The starting design is a 65-residue helical minibinder directed at the Ran-binding protein RANBP1 from Pentapetalae.

Target sequence: MADEDPREEQEAAPEDEDIGAQVATIVRLQEVAVVTGEEDEEAILDQNSKLYRFDKEENRWKERGVGTVRLLRHLVNGKVRLVMRQSKTFKICANHFVLETMTVQEHEGNDKSCVWHAADYADGEFKDEIFCLRFSSVENCRTFMEMFQEVAG

Starting binder sequence: DDDDDEDFDADDPNFKRLLELAKKDPAVKKMLKQLKKFSKEYRKQVISMGAEMLLKFIRTNQADQ

This is the structural model for those sequences.
Amino acid sequence: MADEDPREEQEAAPEDEDIGAQVATIVRLQEVAVVTGEEDEEAILDQNSKLYRFDKEENRWKERGVGTVRLLRHLVNGKVRLVMRQSKTFKICANHFVLETMTVQEHEGNDKSCVWHAADYADGEFKDEIFCLRFSSVENCRTFMEMFQEVAG
Amino acid sequence: DDDDDEDFDADDPNFKRLLELAKKDPAVKKMLKQLKKFSKEYRKQVISMGAEMLLKFIRTNQADQ
């Protein structure tokens, strides 16, 4: 009958019973809930990118990390911060407020990159940094720049 | 305590709460000292985020360790 072919039972590979699929979903939700304190903030932008910091002494850009950049708006006071974590190490590589005086602009005529200045806290203390983000597409870069400037004013 | 009053608004409830937290949390104390290097406008913006928000901000970095 149904047992003549275990594959006929076909729910033998029931994704519903496959705890792996459900666990993966739960783990993903738990990671989001734990990662950034999103209970107080909402991500108004979330994009994969590569972050560089300008080294004034060596007069060149140095890679700081590859991962997801987020603009997080505080649900109560509406203030926005930029937070970026490296995908491989999970270490924070950018963490700063987005202030009215900040501006973001294209980098070197590269439609996929933009540059801005911030007092960043990613290293556990406030430091004046010059950042460059490189995105995988022009659309992603444009969206970031537009949102950043809209928040900054 | 006179120096702290000059650099921050001693009557601000958010600042008062941060001072209490700084007594038991060196990261909060360090953050408050670093804020002295910034303009009064910037310090006011950060303090106005509230103690709970700033603790989460600090804890975000500590999770990296």

Binder M31, L35 and F38 gather around target F126, while Y42 and M49 cover target L99 and F97, respectively. The binder's fourth helix lies across the target's strands, placing F57 against Y121 and F126 and forming salt bridges from K56 and D64 to target D40 and R85. All structures, and every gain, loss or tie described here, are computed rather than measured. Substitutions are always in the binder, and each step is compared with the working design, the best so far.

The first step is L35->R + I58->V, where L35 rests on target F126 and I58 grazes Y121. The variant is predicted to bind worse and cannot be placed reliably on the target. A charge beside an aromatic patch may be unfavorable, although the shorter valine could also contribute.

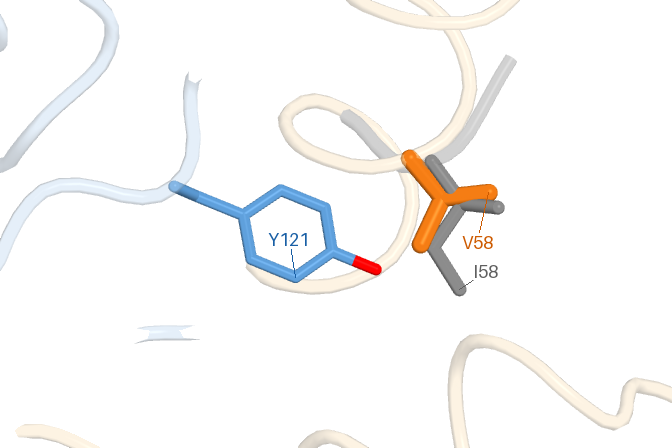
I58->V beside target Y121, with the old side chain gray, the new one orange and target residues blue. Throughout, dashed lines are the polar contacts of just the one model drawn; only those that persist from model to model count as bonds in the text.

Q45->E + M53->H + F57->L alters residues that respectively skim target L99, touch H74 and lie against Y121 and F126. The model says the interface is about as strong, so the working design stays. L57 keeps the aromatic neighbors, and H53 meets target K79 and F97. E45 hydrogen-bonds to the backbone of target E100, but their like charges may offset that gain.

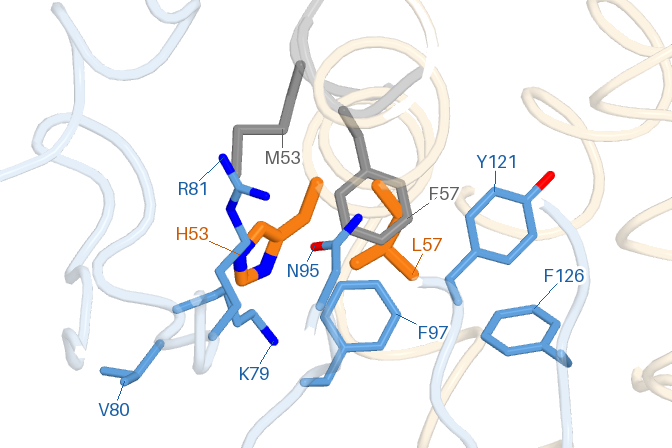
F57->L and M53->H among target K79, F97, Y121 and F126.

K56->S replaces the lysine that pairs with target D40. Predicted binding far surpasses that of the starting design, and this variant becomes the working design. S56 hydrogen-bonds to target H74 and, through its backbone, to R81, while E52 gains contacts with target H74 and V76. The small side chain probably lets the helix settle closer, outweighing the lost salt bridge.

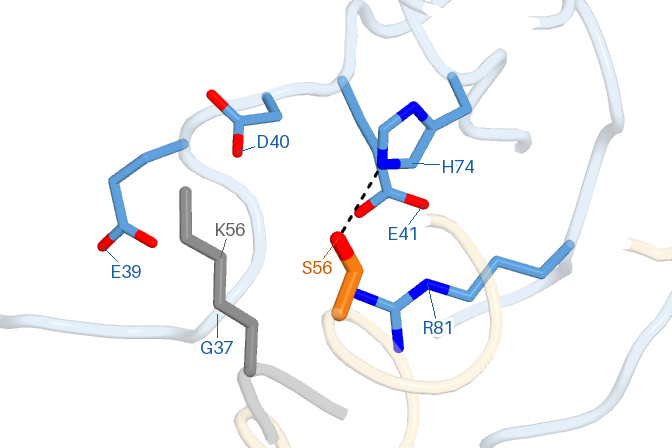
K56->S near target D40, H74 and R81.

In Q45->Y + A63->N, the glutamine touches target L99 and hydrogen-bonds to T101, and the alanine rests on T36. The pair seems to hurt predicted binding greatly. Y45 still meets L99 but loses the hydrogen bond, and N63 has no stable partner. Either larger side chain may disturb the fit.

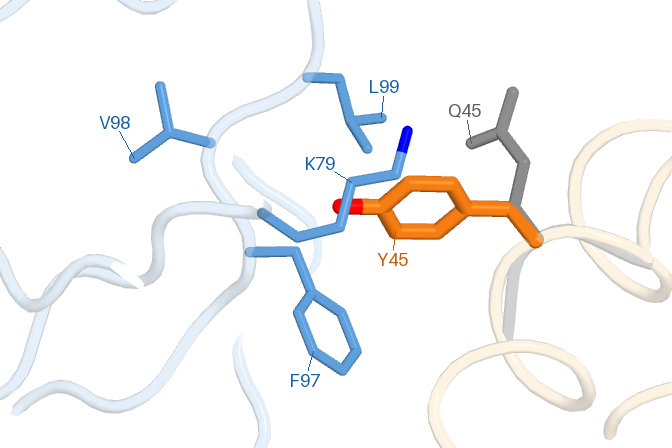
Q45->Y near target F97 and L99, with the old binder laid onto the new pose.

G50->N changes a glycine in the loop before the fourth helix, in marginal contact with target N77. There is reason to expect much weaker binding. No dependable pose emerges, perhaps because this turn needs glycine's flexibility or lacks room for a side chain.

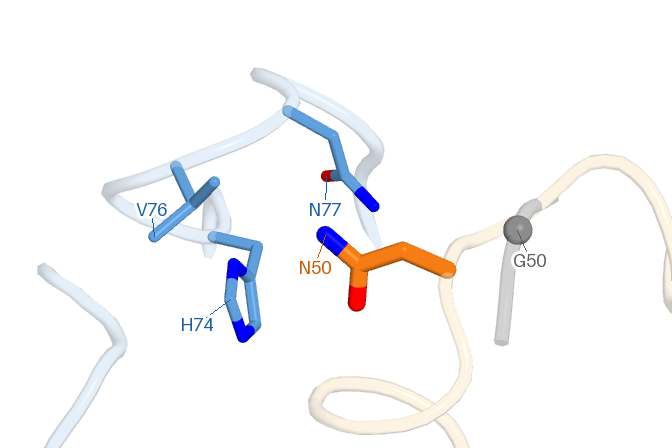
G50->N near target H74, V76 and N77.

L35->Y + R59->Q exchanges the leucine on target F126 and an arginine that brushes T36 and G37. This binder plausibly binds worse, according to the prediction. Q59 touches G37, but Y35 finds no lasting contact, suggesting that leucine fits beside F126 better than a bulky ring does.

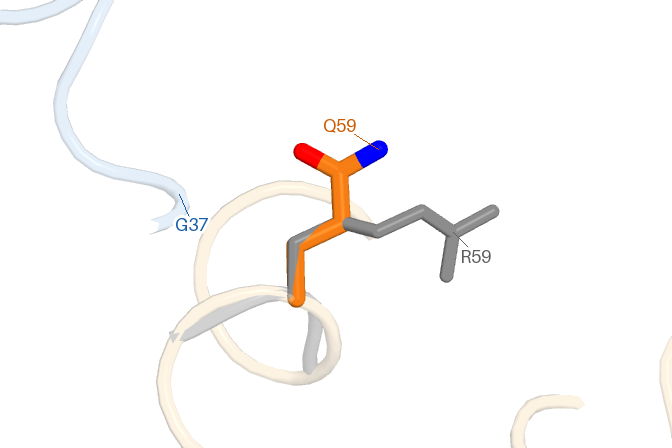
R59->Q beside target G37.

K30->L + R59->Y involves two peripheral residues, lightly touching target G124 and T36/G37, respectively. The model indicates a weaker interface. L30 makes no persistent contact and Y59 remains marginal, so the contacts do not explain the decline.

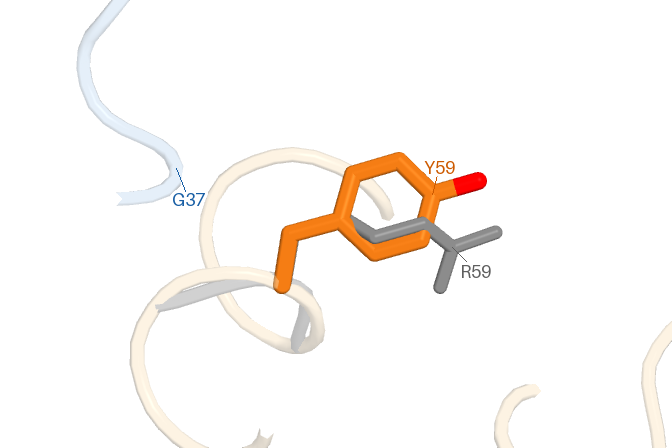
R59->Y beside target G37.

The next step is F57->M + N61->A + D64->S. F57 lies against target F97, Y121 and F126, N61 hydrogen-bonds to N95 and the Y121/A122 backbone, and D64 contacts K91 and I92. Computed binding exceeds that of the working design, and all three substitutions are carried forward. M57 keeps the aromatic contacts, A61 touches Y121 and S64 retains a hydrogen bond to the I92 backbone. I58 also comes to rest on target Y121, so the slimmer set may permit closer packing, though no single substitution can be credited.

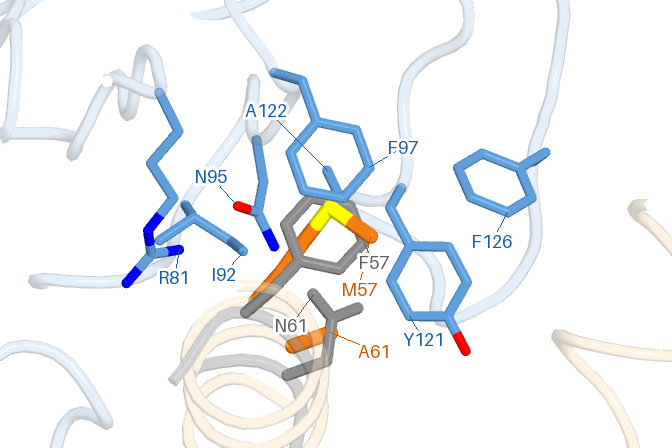
F57->M and N61->A near target N95, F97, Y121 and F126.

M49->F replaces a methionine lying across target K79, F97 and L99. It seems to matter little for predicted binding and is not kept. F49 has the same partners, suggesting that the site accommodates a ring without benefiting from it.

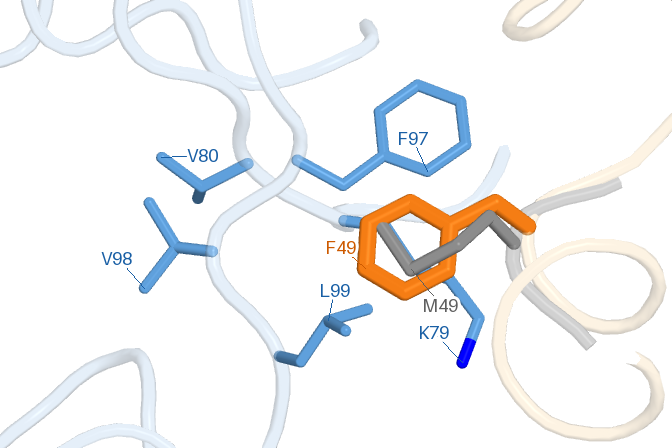
M49->F beside target K79, F97 and L99.

Y42->F + M57->K + A63->K changes residues that respectively contact target L99, sit among F97, Y121 and F126, and skim V35 and T36. Binding is expected to be far weaker. F42 adds target A119 and F126, K63 meets V35, and S64 loses its hydrogen bond to I92. K57 stays among the aromatic rings, where burying a charge is a likely, though not isolated, cost.

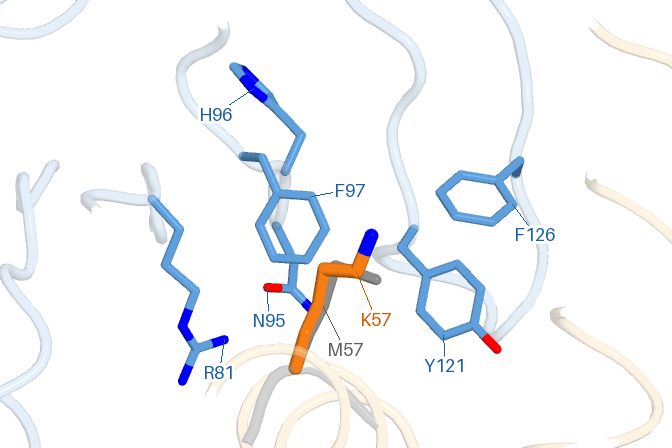
M57->K among target F97, Y121 and F126, with the old binder laid onto the new pose.

In S48->E + M57->L + S64->L, S48 grazes target K79, M57 occupies the aromatic site and S64 hydrogen-bonds to I92. The variant plausibly binds about the same in the model and is not adopted. E48 stays peripheral and L64 leaves I92, while L57 adds packing against target N95 and H96. Leucine appears to be an adequate nonpolar occupant of position 57.

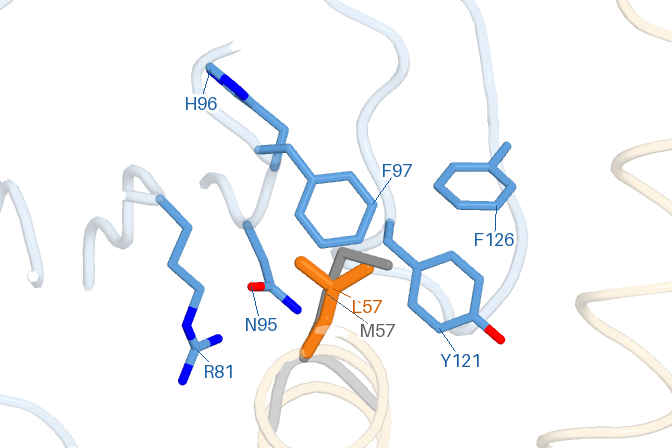
M57->L near target N95, H96, F97 and Y121.

F38->Y + M49->Q alters the ring on target F126 and the methionine over K79, F97 and L99. The model says the pair strengthens the interface, and both join the working design. Y38 stays on F126, while Q49 keeps F97 and L99 and adds a hydrogen bond to the backbone of target G153. Glutamine may suit this site by combining reach with a polar tip, but its share of the gain is unresolved.

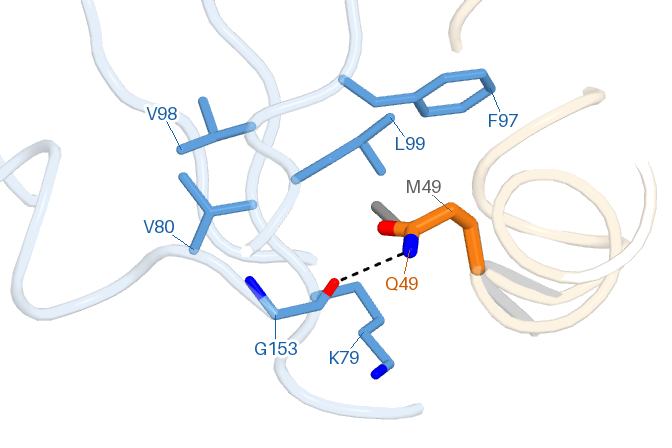
M49->Q near target F97, L99 and G153.

S56->Y + M57->L + S64->L replaces the serines bonded to target H74 and I92, along with the methionine in the aromatic site. Predicted binding trails that of the working design. Y56 trades H74 for target T36, G37 and D40, L64 has no stable partner, and Q49 loses its hydrogen bonds. Both leucines were tolerated earlier, which points to bulk at position 56 as the likely cause.

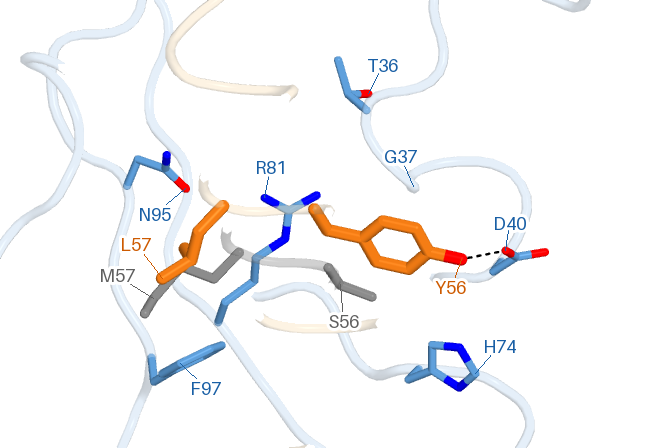
M57->L and S56->Y near target D40, H74, R81 and F97.

Y38->F + Q49->N changes the tyrosine on target F126 and the glutamine reaching L99 and G153. The combination seems to damage computed binding severely. F38 keeps F126 and adds A119, but N49 reaches neither L99 nor G153, and S56 loses its bond to target H74. Asparagine may simply be too short.

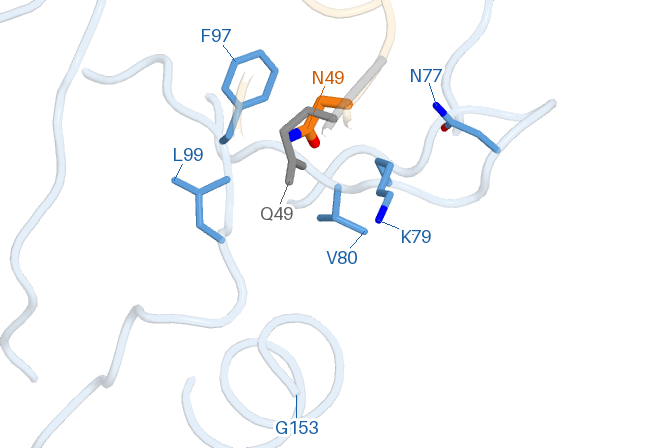
Q49->N near target K79, F97, L99 and G153.

D11->Q + E20->A + Q49->M combines two positions lacking regular target contact with the glutamine bonded to target G153. Binding is expected to be neither appreciably stronger nor weaker, and the working design stands. The first two remain off the interface, while M49 covers target K79, F97 and L99. The G153 bond thus appears dispensable, and Y38 may account for part of the earlier gain.

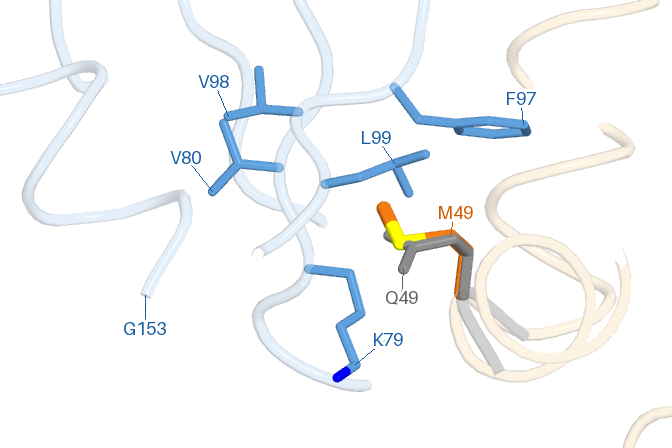
Q49->M near target K79, F97, L99 and G153.

In E52->N + M53->W, the glutamate contacts target H74 and V76, and the methionine nestles among H74, K79, V80, R81 and F97. The resulting binder is predicted to bind far worse. N52 disengages, and W53 keeps its neighbors and hydrogen-bonds to target E41. However, V46 loses target F97 and Q49 loses L99 and G153, so the large indole may push the third helix away.

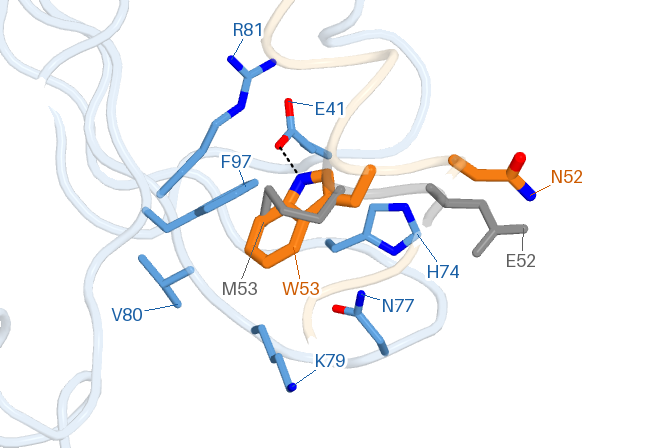
M53->W and E52->N near target E41, H74, K79 and F97.

Y38->A + S48->L + A63->G affects residues that respectively rest on target F126, brush K79 and touch T36. The model reports a weakened interface. A38 and G63 lose their contacts, and L48 remains marginal. Removing the ring probably uncovers F126, and glycine may also loosen the helix.

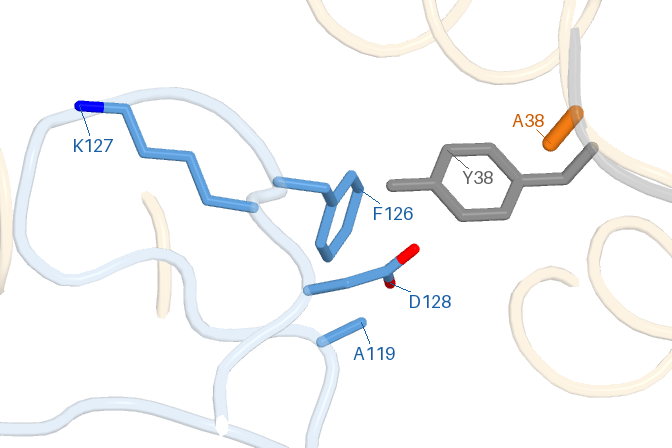
Y38->A near target A119 and F126.

A27->V + Q49->N + S64->L replaces an alanine skimming target Y121, the glutamine reaching L99 and G153, and the serine bonded to I92. Predicted binding falls far below that of the working design. V27 stays peripheral and L64 moves to target F90. N49 again misses L99 and G153, and S56 again loses target H74, reinforcing the inference that position 49 needs a longer side chain.

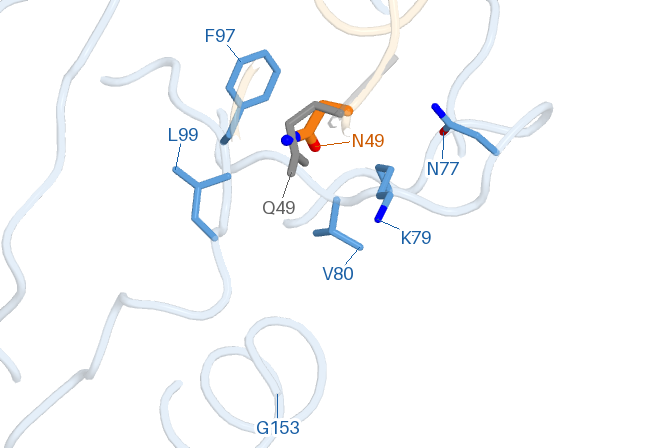
Q49->N beside target N77, F97, L99 and G153.

The best design overall carries F38->Y + M49->Q + K56->S + F57->M + N61->A + D64->S. It is predicted to bind far better than the starting design, with a confidently modelled interface.

Final binder sequence: DDDDDEDFDADDPNFKRLLELAKKDPAVKKMLKQLKKYSKEYRKQVISQGAEMLLSMIRTAQASQ

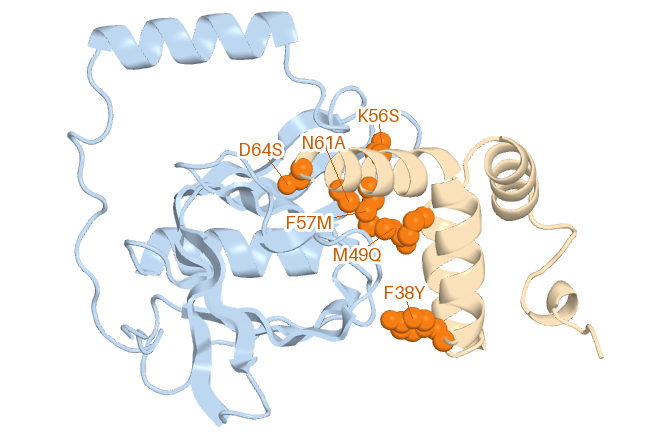
The final complex, with the target pale blue, the binder pale orange and side chains that differ from the start as orange spheres.

The predictions favor a binder that covers the target's nonpolar surface at F97, L99, Y121 and F126 and fits closely against H74 and R81. The clearest preference is for a small polar residue, serine, at binder position 56, together with glycine retained at 50. Around target F126, the favored residues are leucine at 35, an aromatic ring at 38 and an uncharged, nonpolar side chain such as methionine or leucine at 57. Position 49 should be long enough to reach target L99, as glutamine, methionine and phenylalanine are. The best design also keeps Q45 bonded to target T101, methionine at 53 and small residues at 61, 63 and 64. On the less certain evidence of combined substitutions, the predictions disfavor positive charge at 35 or 57, asparagine at 49, and large rings at 35, 45, 53 or 56.